Mutating a helical minibinder against a single-stranded DNA-binding protein

A phenylalanine on one of the target's strands lay against the starting binder's third helix, with arginines and lysines around the edges of the site. The target was a single-stranded DNA-binding protein from a Deltaproteobacteria bacterium, and the binder had 80 residues. Every structure and outcome here came from a computer prediction, with nothing measured at the bench.

Target sequence: MSLNKAMLIGHLGQDPEIRYTPMGLPVVNFSIATDEGYLDKEGKRQDRVEWYRVVVFGKVALTCNEFLKKGRQIFVEGRIRTLDFENKIDGRKQRRTEIAASRVQFLGTAPAEGGESDAIEEAVPPSDSEIPF

Starting binder: GSPKEEFLRVLREVAEEIDDPDLKEEARDAVEEVEDDDPDALDGFFAFYAGLMEKGIEDKELMARLTKAFLRYEDAREAQ

Co-folded model of the target and the binder:
């Protein structure tokens, strides 16, 4: 038996969009940004933001779609998986890593009703993928 | 049977239909996860379900039964 577990705290990169599998199961994909900046040997701050794709299904997906907004800080717990597919433009195989998560916990103080999030605004999510969902 | 027992029964049936060795192992991991009654025990199933949607199985009725059984199981868990 091996262990496959990911736990991340980060900020949502874009508003979630709910979709449904052909069998009718709700699904949401989103990306989260983690601030992994560090001080180098000279003590100079180096900025580093890592992006992780997350997929959630079922009632977790419904909750995410209803309550999550771009910039919200969240905790995600799930299992790492790798998706292989072909790029439709040039036919090259692409590999994508994502986290299949059953636990998403909303962190921090929500912004004022209808206001902007207090999350880090500089992060840009990766470009969309050609996932079969 | 309970919704959990029904979900496990259908999940095991799906696992038997899978030829892809990696996906089959994921299905078995999902079964163990549910059997262990872990309160957070859906990560493995979600990983498996995502892989299943990508690769598929021939028995579409079994897929529909799995989805229905999961939804019932999920409802029962939240009612507790």
């Amino acid at each position: 038996m091996s262990l496959n577990k990911a736990m991340l705290i980060g900020h949502l990169g874009q508003d979630p969009e709910i979709r449904y599998t052909p069998m009718g199961l709700p699904v949401v994909n989103f990306s989260i940004a983690t601030d992994e900046g560090y001080l180098d040997k000279e003590g100079k701050r180096q900025d580093r933001v890592e992006w992780y794709r997350v997929v959630v299904f079922g009632k977790v997906a419904l909750t995410c779609n209803e309550f999550l907004k771009k910039g919200r800080q969240i905790f995600v717990e799930g299992r790492i998986r790798t998706l292989d597919f072909e790029n439709k433009i040039d036919g090259r195989k692409q590999r994508r890593t994502e986290i299949a998560a059953s636990r998403v916990q909303f962190l921090g103080t929500a912004p004022a009703e209808g206001g902007e999030s207090d999350a880090i605004e500089e992060a840009v999510p990766p470009s969309d993928s050609e996932i079969p969902f | 049977g309970s919704p959990k027992e029904e979900f496990l029964r259908v999940l095991r049936e799906v696992a038997e239909e899978i030829d892809d060795p990696d996906l089959k192992e994921e299905a078995r991991d999902a079964v163990e996860e549910v059997e262990d009654d872990d309160p957070d025990a859906l990560d493995g199933f979600f990983a498996f379900y995502a892989g299943l949607m990508e690769k598929g199985i021939e028995d579409k009725e079994l897929m529909a039964r799995l989805t229905k059984a999961f939804l019932r199981y999920e409802d029962a868990r939240e009612a507790q």

Each trial mutated the running best, which was initially the starting binder.

Trial 1. Asp43Glu lengthened an acid in helix 3 that paired with target Lys5, lay against Gly78 and hydrogen-bonded to Ser102. Here's what it did: it lowered predicted affinity, and was dropped. Glutamate kept the salt bridge and one hydrogen bond to Ser102 but lost those involving backbone atoms, so the extra methylene probably spoiled a close fit.

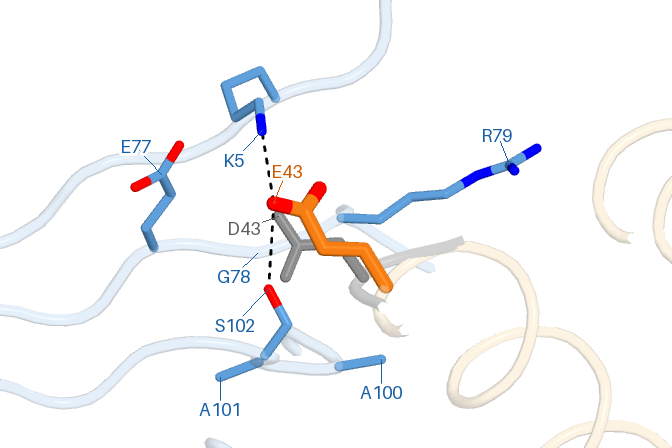
Asp43Glu near target Lys5, Gly78 and Ser102, with the old side chain gray, the new one orange and target residues blue. Here and below, any dashes link polar atoms that lie close in one sampled model; a bond that most other predictions lack is treated as absent in the text.

Trial 2. Met53Thr replaced a helix 3 residue resting on target Thr21. The variant was predicted to engage the target less strongly than the running best, and was discarded. Threonine hardly reached Thr21, suggesting that this position needed a longer side chain.

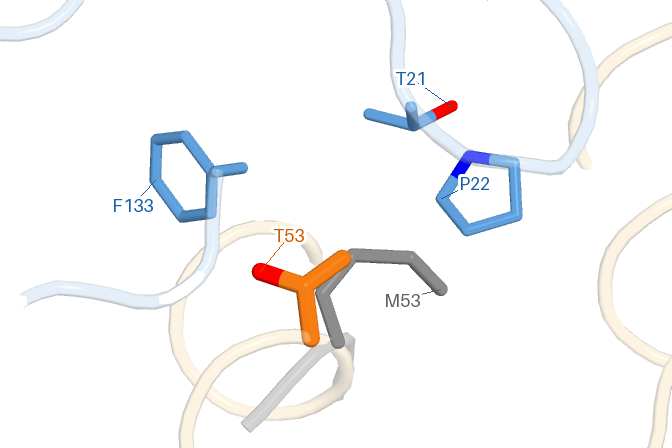
Met53Thr near target Thr21, Pro22 and Phe133.

Trial 3. Ala47Phe and Glu54Trp both changed helix 3. The alanine touched target Arg79 and made a backbone hydrogen bond to Arg81, while the glutamate paired with Arg81 and lay by Leu83 and Glu98. Applied to the running best, the pair was roughly binding-neutral in the model and was not kept. Tryptophan reached target Leu83, Phe85, Arg96, Ile131 and Pro132, and phenylalanine covered Arg79 through Arg81. Both positions gave up their polar bonds to Arg81, which may have offset the added packing.

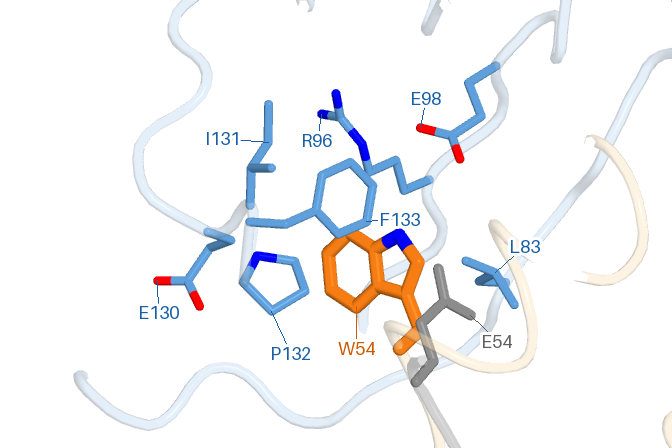
Glu54Trp near target Leu83, Arg96, Ile131 and Pro132.

Trial 4. Met53Tyr put a ring where methionine met target Thr21. Predicted affinity stayed about the same, so methionine remained. Tyrosine also reached target Pro22, Pro132 and Phe133, but the wider contact brought no evident benefit.

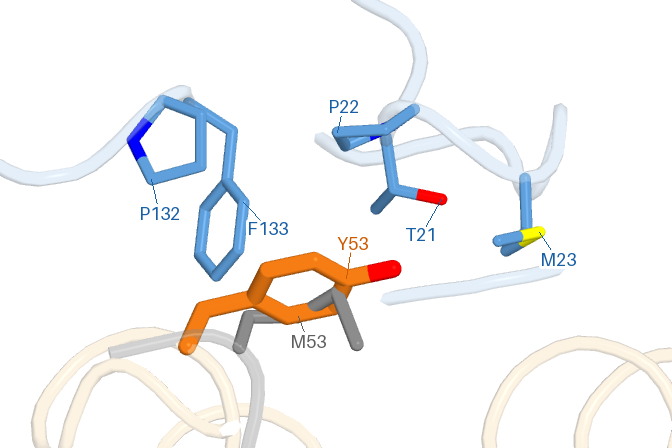
Met53Tyr near target Thr21, Pro22, Pro132 and Phe133.

Trial 5. Leu42Ile altered a helix 3 residue that only grazed target Ser102. The variant engaged the target far less strongly in the prediction and was dropped. Isoleucine grazed Ser102 too, so its own contacts did not explain the loss. Binder Asp40 and Asp43 lost backbone hydrogen bonds to that serine, perhaps because the beta-branched side chain shifted the helix.

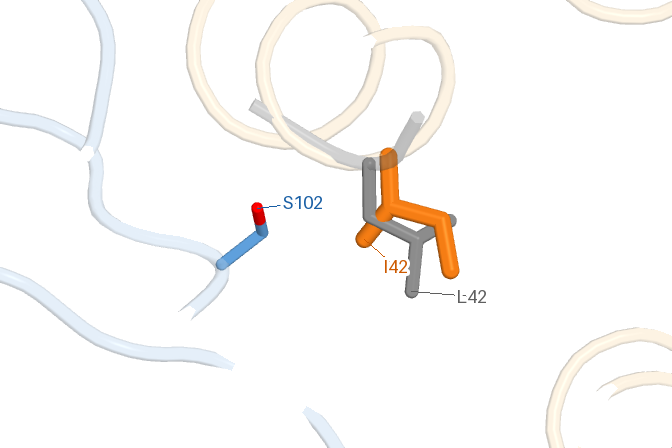
Leu42Ile beside target Ser102.

Trial 6. Asp43Glu, Glu54Trp and Ile57Phe came together. The aspartate bonded to target Lys5 and Ser102, the glutamate paired with Arg81, and the isoleucine sat in a loop without lasting target contact. The combination favored predicted binding and became the running best. Trp54 nestled among target Leu83, Phe85, Arg96 and the tail from Glu130 to Phe133. Glu43 added a salt bridge to target Arg79, and binder Glu26 took over Arg81, while the binder's new Phe57 made no consistent contact. Burying tryptophan instead of holding an acid near target Glu98 was a plausible gain, though no mutation could take the credit alone.

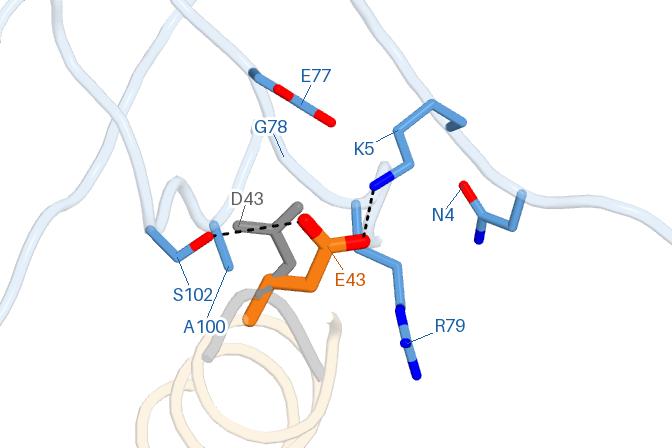
Asp43Glu near target Lys5, Arg79 and Ser102.

Trial 7. Phe46Tyr, Ala64Lys and Glu74Ile spanned helices 3 and 4. The phenylalanine lay against target Phe57 and Ser102, the alanine brushed Met23, and the glutamate touched Gly58 and hydrogen-bonded to the Lys59 backbone. Together they sharply lowered predicted affinity and were discarded. The model found no reliable binding arrangement. A hydroxyl forced into a tight spot or the lost backbone bond could have contributed.

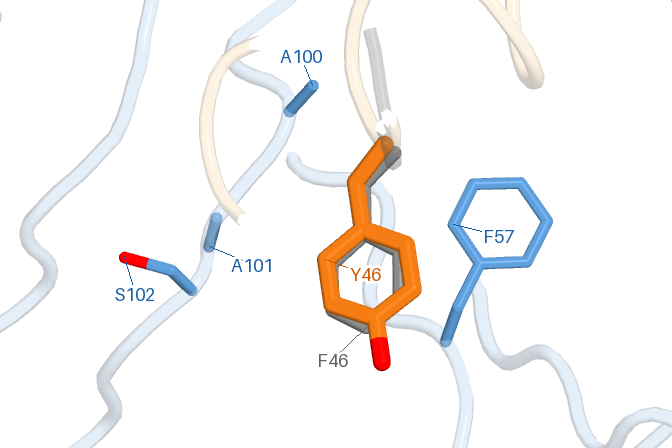
Phe46Tyr near target Phe57, Ala100, Ala101 and Ser102.

Trial 8. Met53Leu changed a residue now touching target Thr21 and Phe133. The variant was predicted to engage the target about as strongly as the running best, and was not kept. Leucine held both contacts and added target Phe57. Any sizeable nonpolar side chain seemed adequate here.

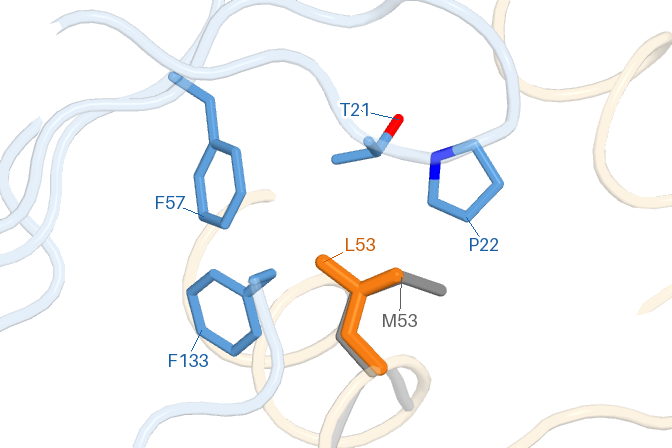
Met53Leu near target Thr21, Phe57 and Phe133.

Trial 9. Glu43Pro, Phe46Ile and Ala64Leu replaced the acid linked to target Lys5, Arg79 and Ser102, the ring against target Phe57, and the alanine skimming Met23. This set strongly disfavored predicted binding and was dropped. The binder could not be placed with confidence. Proline cannot make the acid's side-chain bonds and can distort a helix, and isoleucine offers less surface than a ring, so there were several suspects.

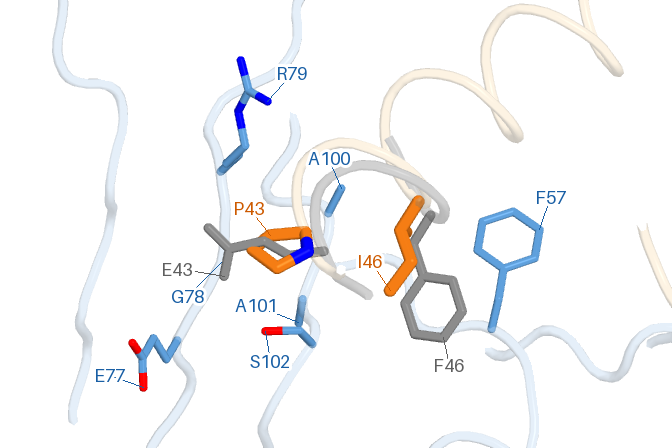
Glu43Pro and Phe46Ile near target Phe57, Arg79 and Ser102.

Trial 10. Ala50Ser added a hydroxyl to a helix 3 residue lying against target Phe57. Here's what that did: it raised predicted affinity, giving a new running best. Serine kept the contact and hydrogen-bonded to target Glu98. It was probably small enough to fit while giving that carboxylate a partner.

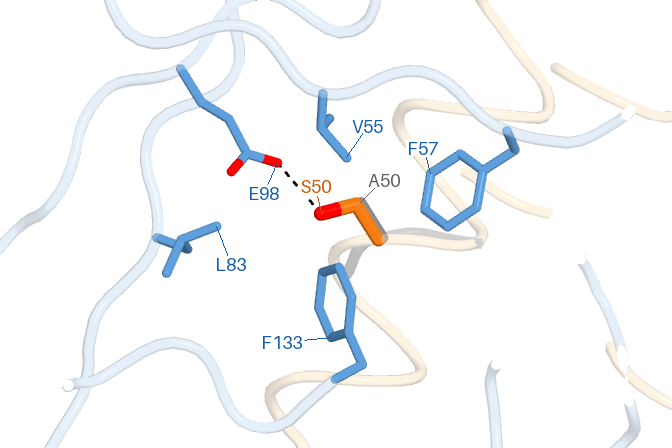
Ala50Ser near target Phe57 and Glu98.

Trial 11. Asp40Tyr, Trp54Phe and Glu74Tyr changed a loop acid paired with target Lys5, the ring between Leu83 and the target's tail, and the acid at Gly58 and Lys59. The variant's predicted engagement was much weaker, and it was discarded. No trustworthy complex emerged. Removing two acids beside lysines and shrinking the ring could each have hurt.

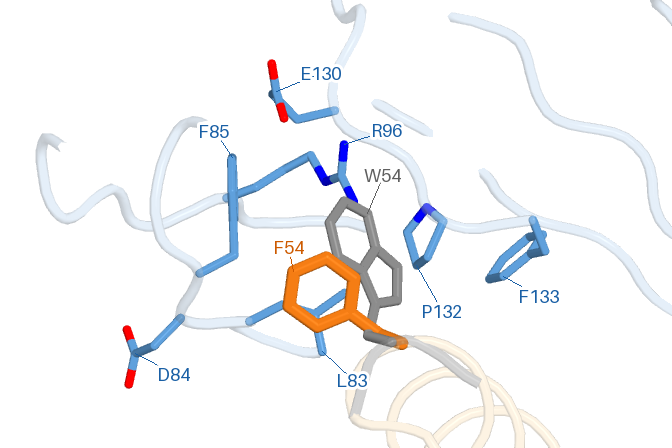
Trp54Phe near target Leu83, Phe85, Pro132 and Phe133.

Trial 12. Glu43Asp shortened the acid contacting target Lys5, Arg79 and Ser102, while Thr67Asn replaced a helix 4 residue resting on Met23 and Leu25. The pair favored binding in the model and became the running best. Asp43 gave up both salt bridges but regained a hydrogen bond to the target's Ser102 backbone. Asn67 bonded to the target's Met23 backbone and still touched Leu25. Well-placed backbone bonds may have outweighed the charge pairs, which would fit trial 1, though the two mutations were not separated here.

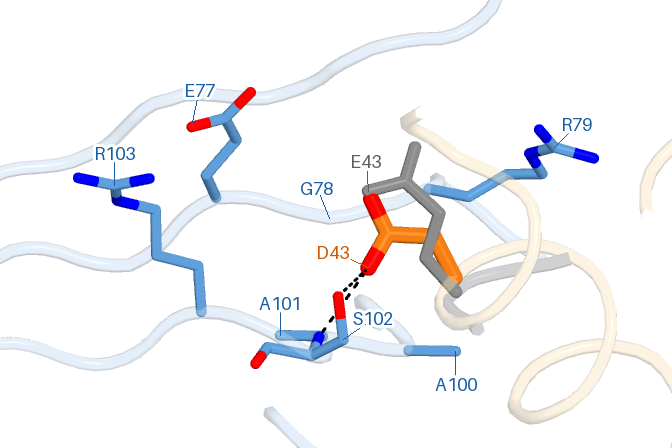
Glu43Asp near target Gly78, Arg79 and Ser102.

Trial 13. Glu33Lys, Tyr49Phe and Met63Asn each changed a different helix. The glutamate paired with target Arg79, the tyrosine hydrogen-bonded to Thr21 and lay over Leu25 and Phe57, and the methionine touched Met23. Predicted affinity fell steeply, and the set was dropped. Lys33 now put a positive charge beside target Arg79, and Phe49 kept its packing but lost the hydrogen bond. Asn63 still touched target Met23, but binder Asn67 lost its bond to that backbone. Repulsion and missing hydrogen bonds probably added up.

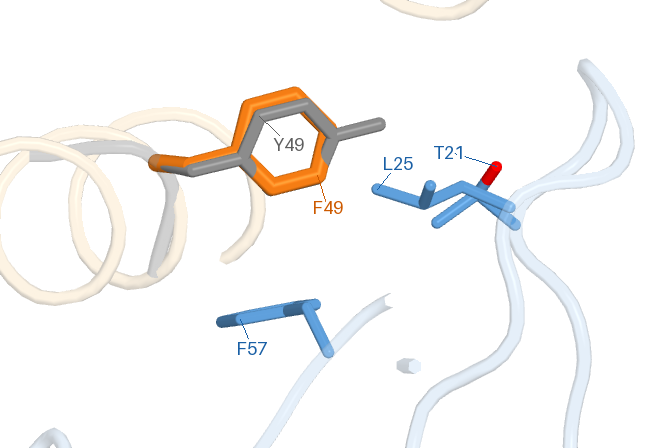
Tyr49Phe near target Thr21, Leu25 and Phe57.

Trial 14. Asp43Ser, Ala47Trp and Glu74His replaced residues hydrogen-bonded to target Ser102, Arg81 and Lys59, respectively. The variant was predicted to engage the target far less strongly and was not kept. Its placement was too uncertain to read contacts from. Two acids were gone, and tryptophan may have crowded target Arg81.

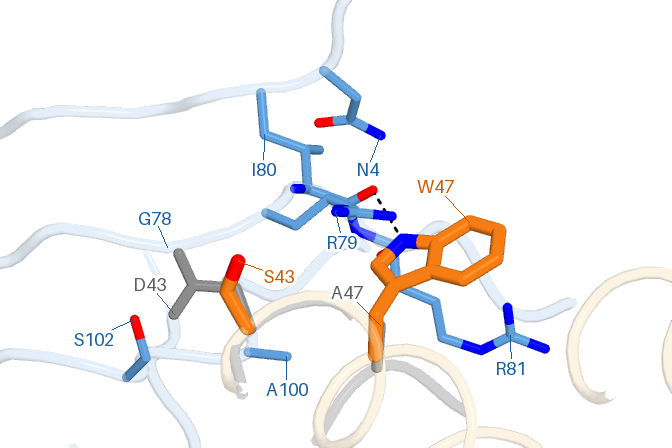
Asp43Ser and Ala47Trp near target Arg79, Arg81 and Ser102.

Trial 15. Phe46Leu, Trp54Phe and Glu74Tyr altered the ring against target Val56, Phe57 and Ala100 through Ser102, the ring at the target's tail, and the acid at Lys59. They heavily disfavored predicted binding and were discarded. The model settled on no dependable arrangement. Both smaller side chains probably left gaps, though the acid's loss could have mattered as much.

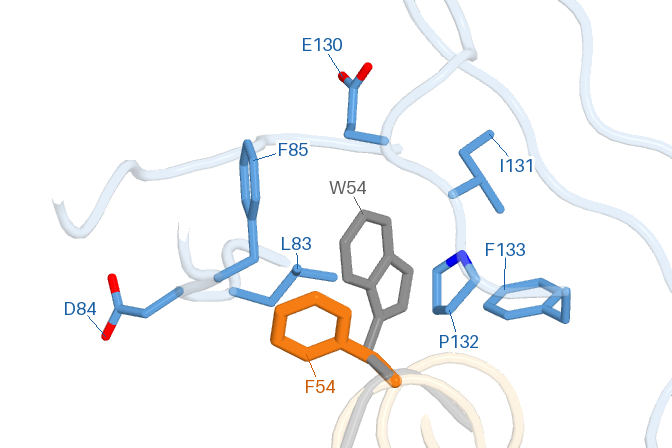
Trp54Phe, laid onto the earlier design's pose, near target Leu83, Phe85 and Pro132.

Trial 16. Leu23Phe enlarged a helix 2 residue that scarcely met target Arg81. It left predicted affinity essentially unchanged, so leucine stayed. Phenylalanine made equally little contact, suggesting a position too peripheral to matter much.

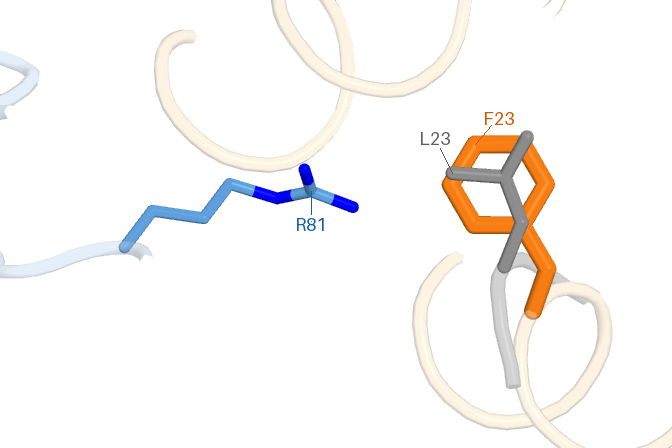
Leu23Phe beside target Arg81.

Trial 17. Asp43Glu and Trp54Arg changed the acid bonded to target Ser102 and the ring among Leu83, Phe85, Arg96 and the tail. The variant engaged the target much less strongly in the prediction and was dropped. Glu43 recovered the salt bridge to target Lys5 but lost the Ser102 backbone bond. Arg54 paired with target Glu98, yet kept only Leu83 and Ile131 of the old contacts. The new charge pairs apparently could not repay those losses.

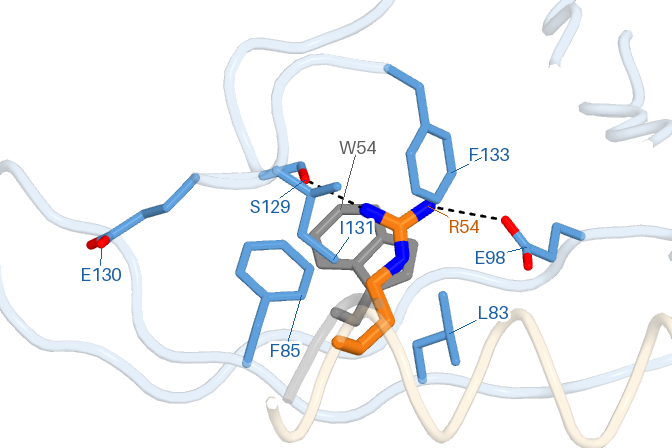
Trp54Arg near target Leu83, Glu98 and Ile131.

The best design overall came from trial 12 and carried Ala50Ser, Glu54Trp, Ile57Phe and Thr67Asn, with position 43 back to aspartate. Its interface was confidently modelled, and its predicted binding was far better than the starting binder's.

Final binder: GSPKEEFLRVLREVAEEIDDPDLKEEARDAVEEVEDDDPDALDGFFAFYSGLMWKGFEDKELMARLNKAFLRYEDAREAQ

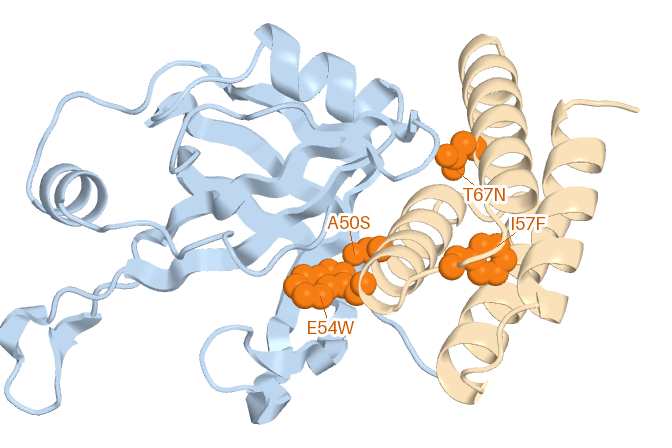
The final complex, with the target pale blue, the binder pale orange and the side chains that differ from the start shown as orange spheres.

For this target, the predictions favored a nonpolar helix 3 face with well-placed hydrogen bonds. Binder Phe46 and Tyr49 covered target Phe57, and Trp54 filled the space between Leu83, Phe85 and the tail. Position 53 needed enough length to reach target Thr21, with methionine, leucine and tyrosine all serving. The favored polar residues were short: binder Asp43 at target Ser102, Ser50 at Glu98 and Asn67 at the Met23 backbone. Around the rim, binder Glu26, Glu33 and Asp40 met target Arg81, Arg79 and Lys5, while Glu74, Asp75 and Glu78 surrounded Lys59.

The predictions argued against isoleucine at binder position 42, threonine at 53 and, with less consistency, glutamate at 43. They also disfavored replacing Phe46, Trp54 or Glu74, removing the Tyr49 hydroxyl, or facing target Arg79 with a positive charge, although those mutations were only tried in combinations and their individual costs remained uncertain.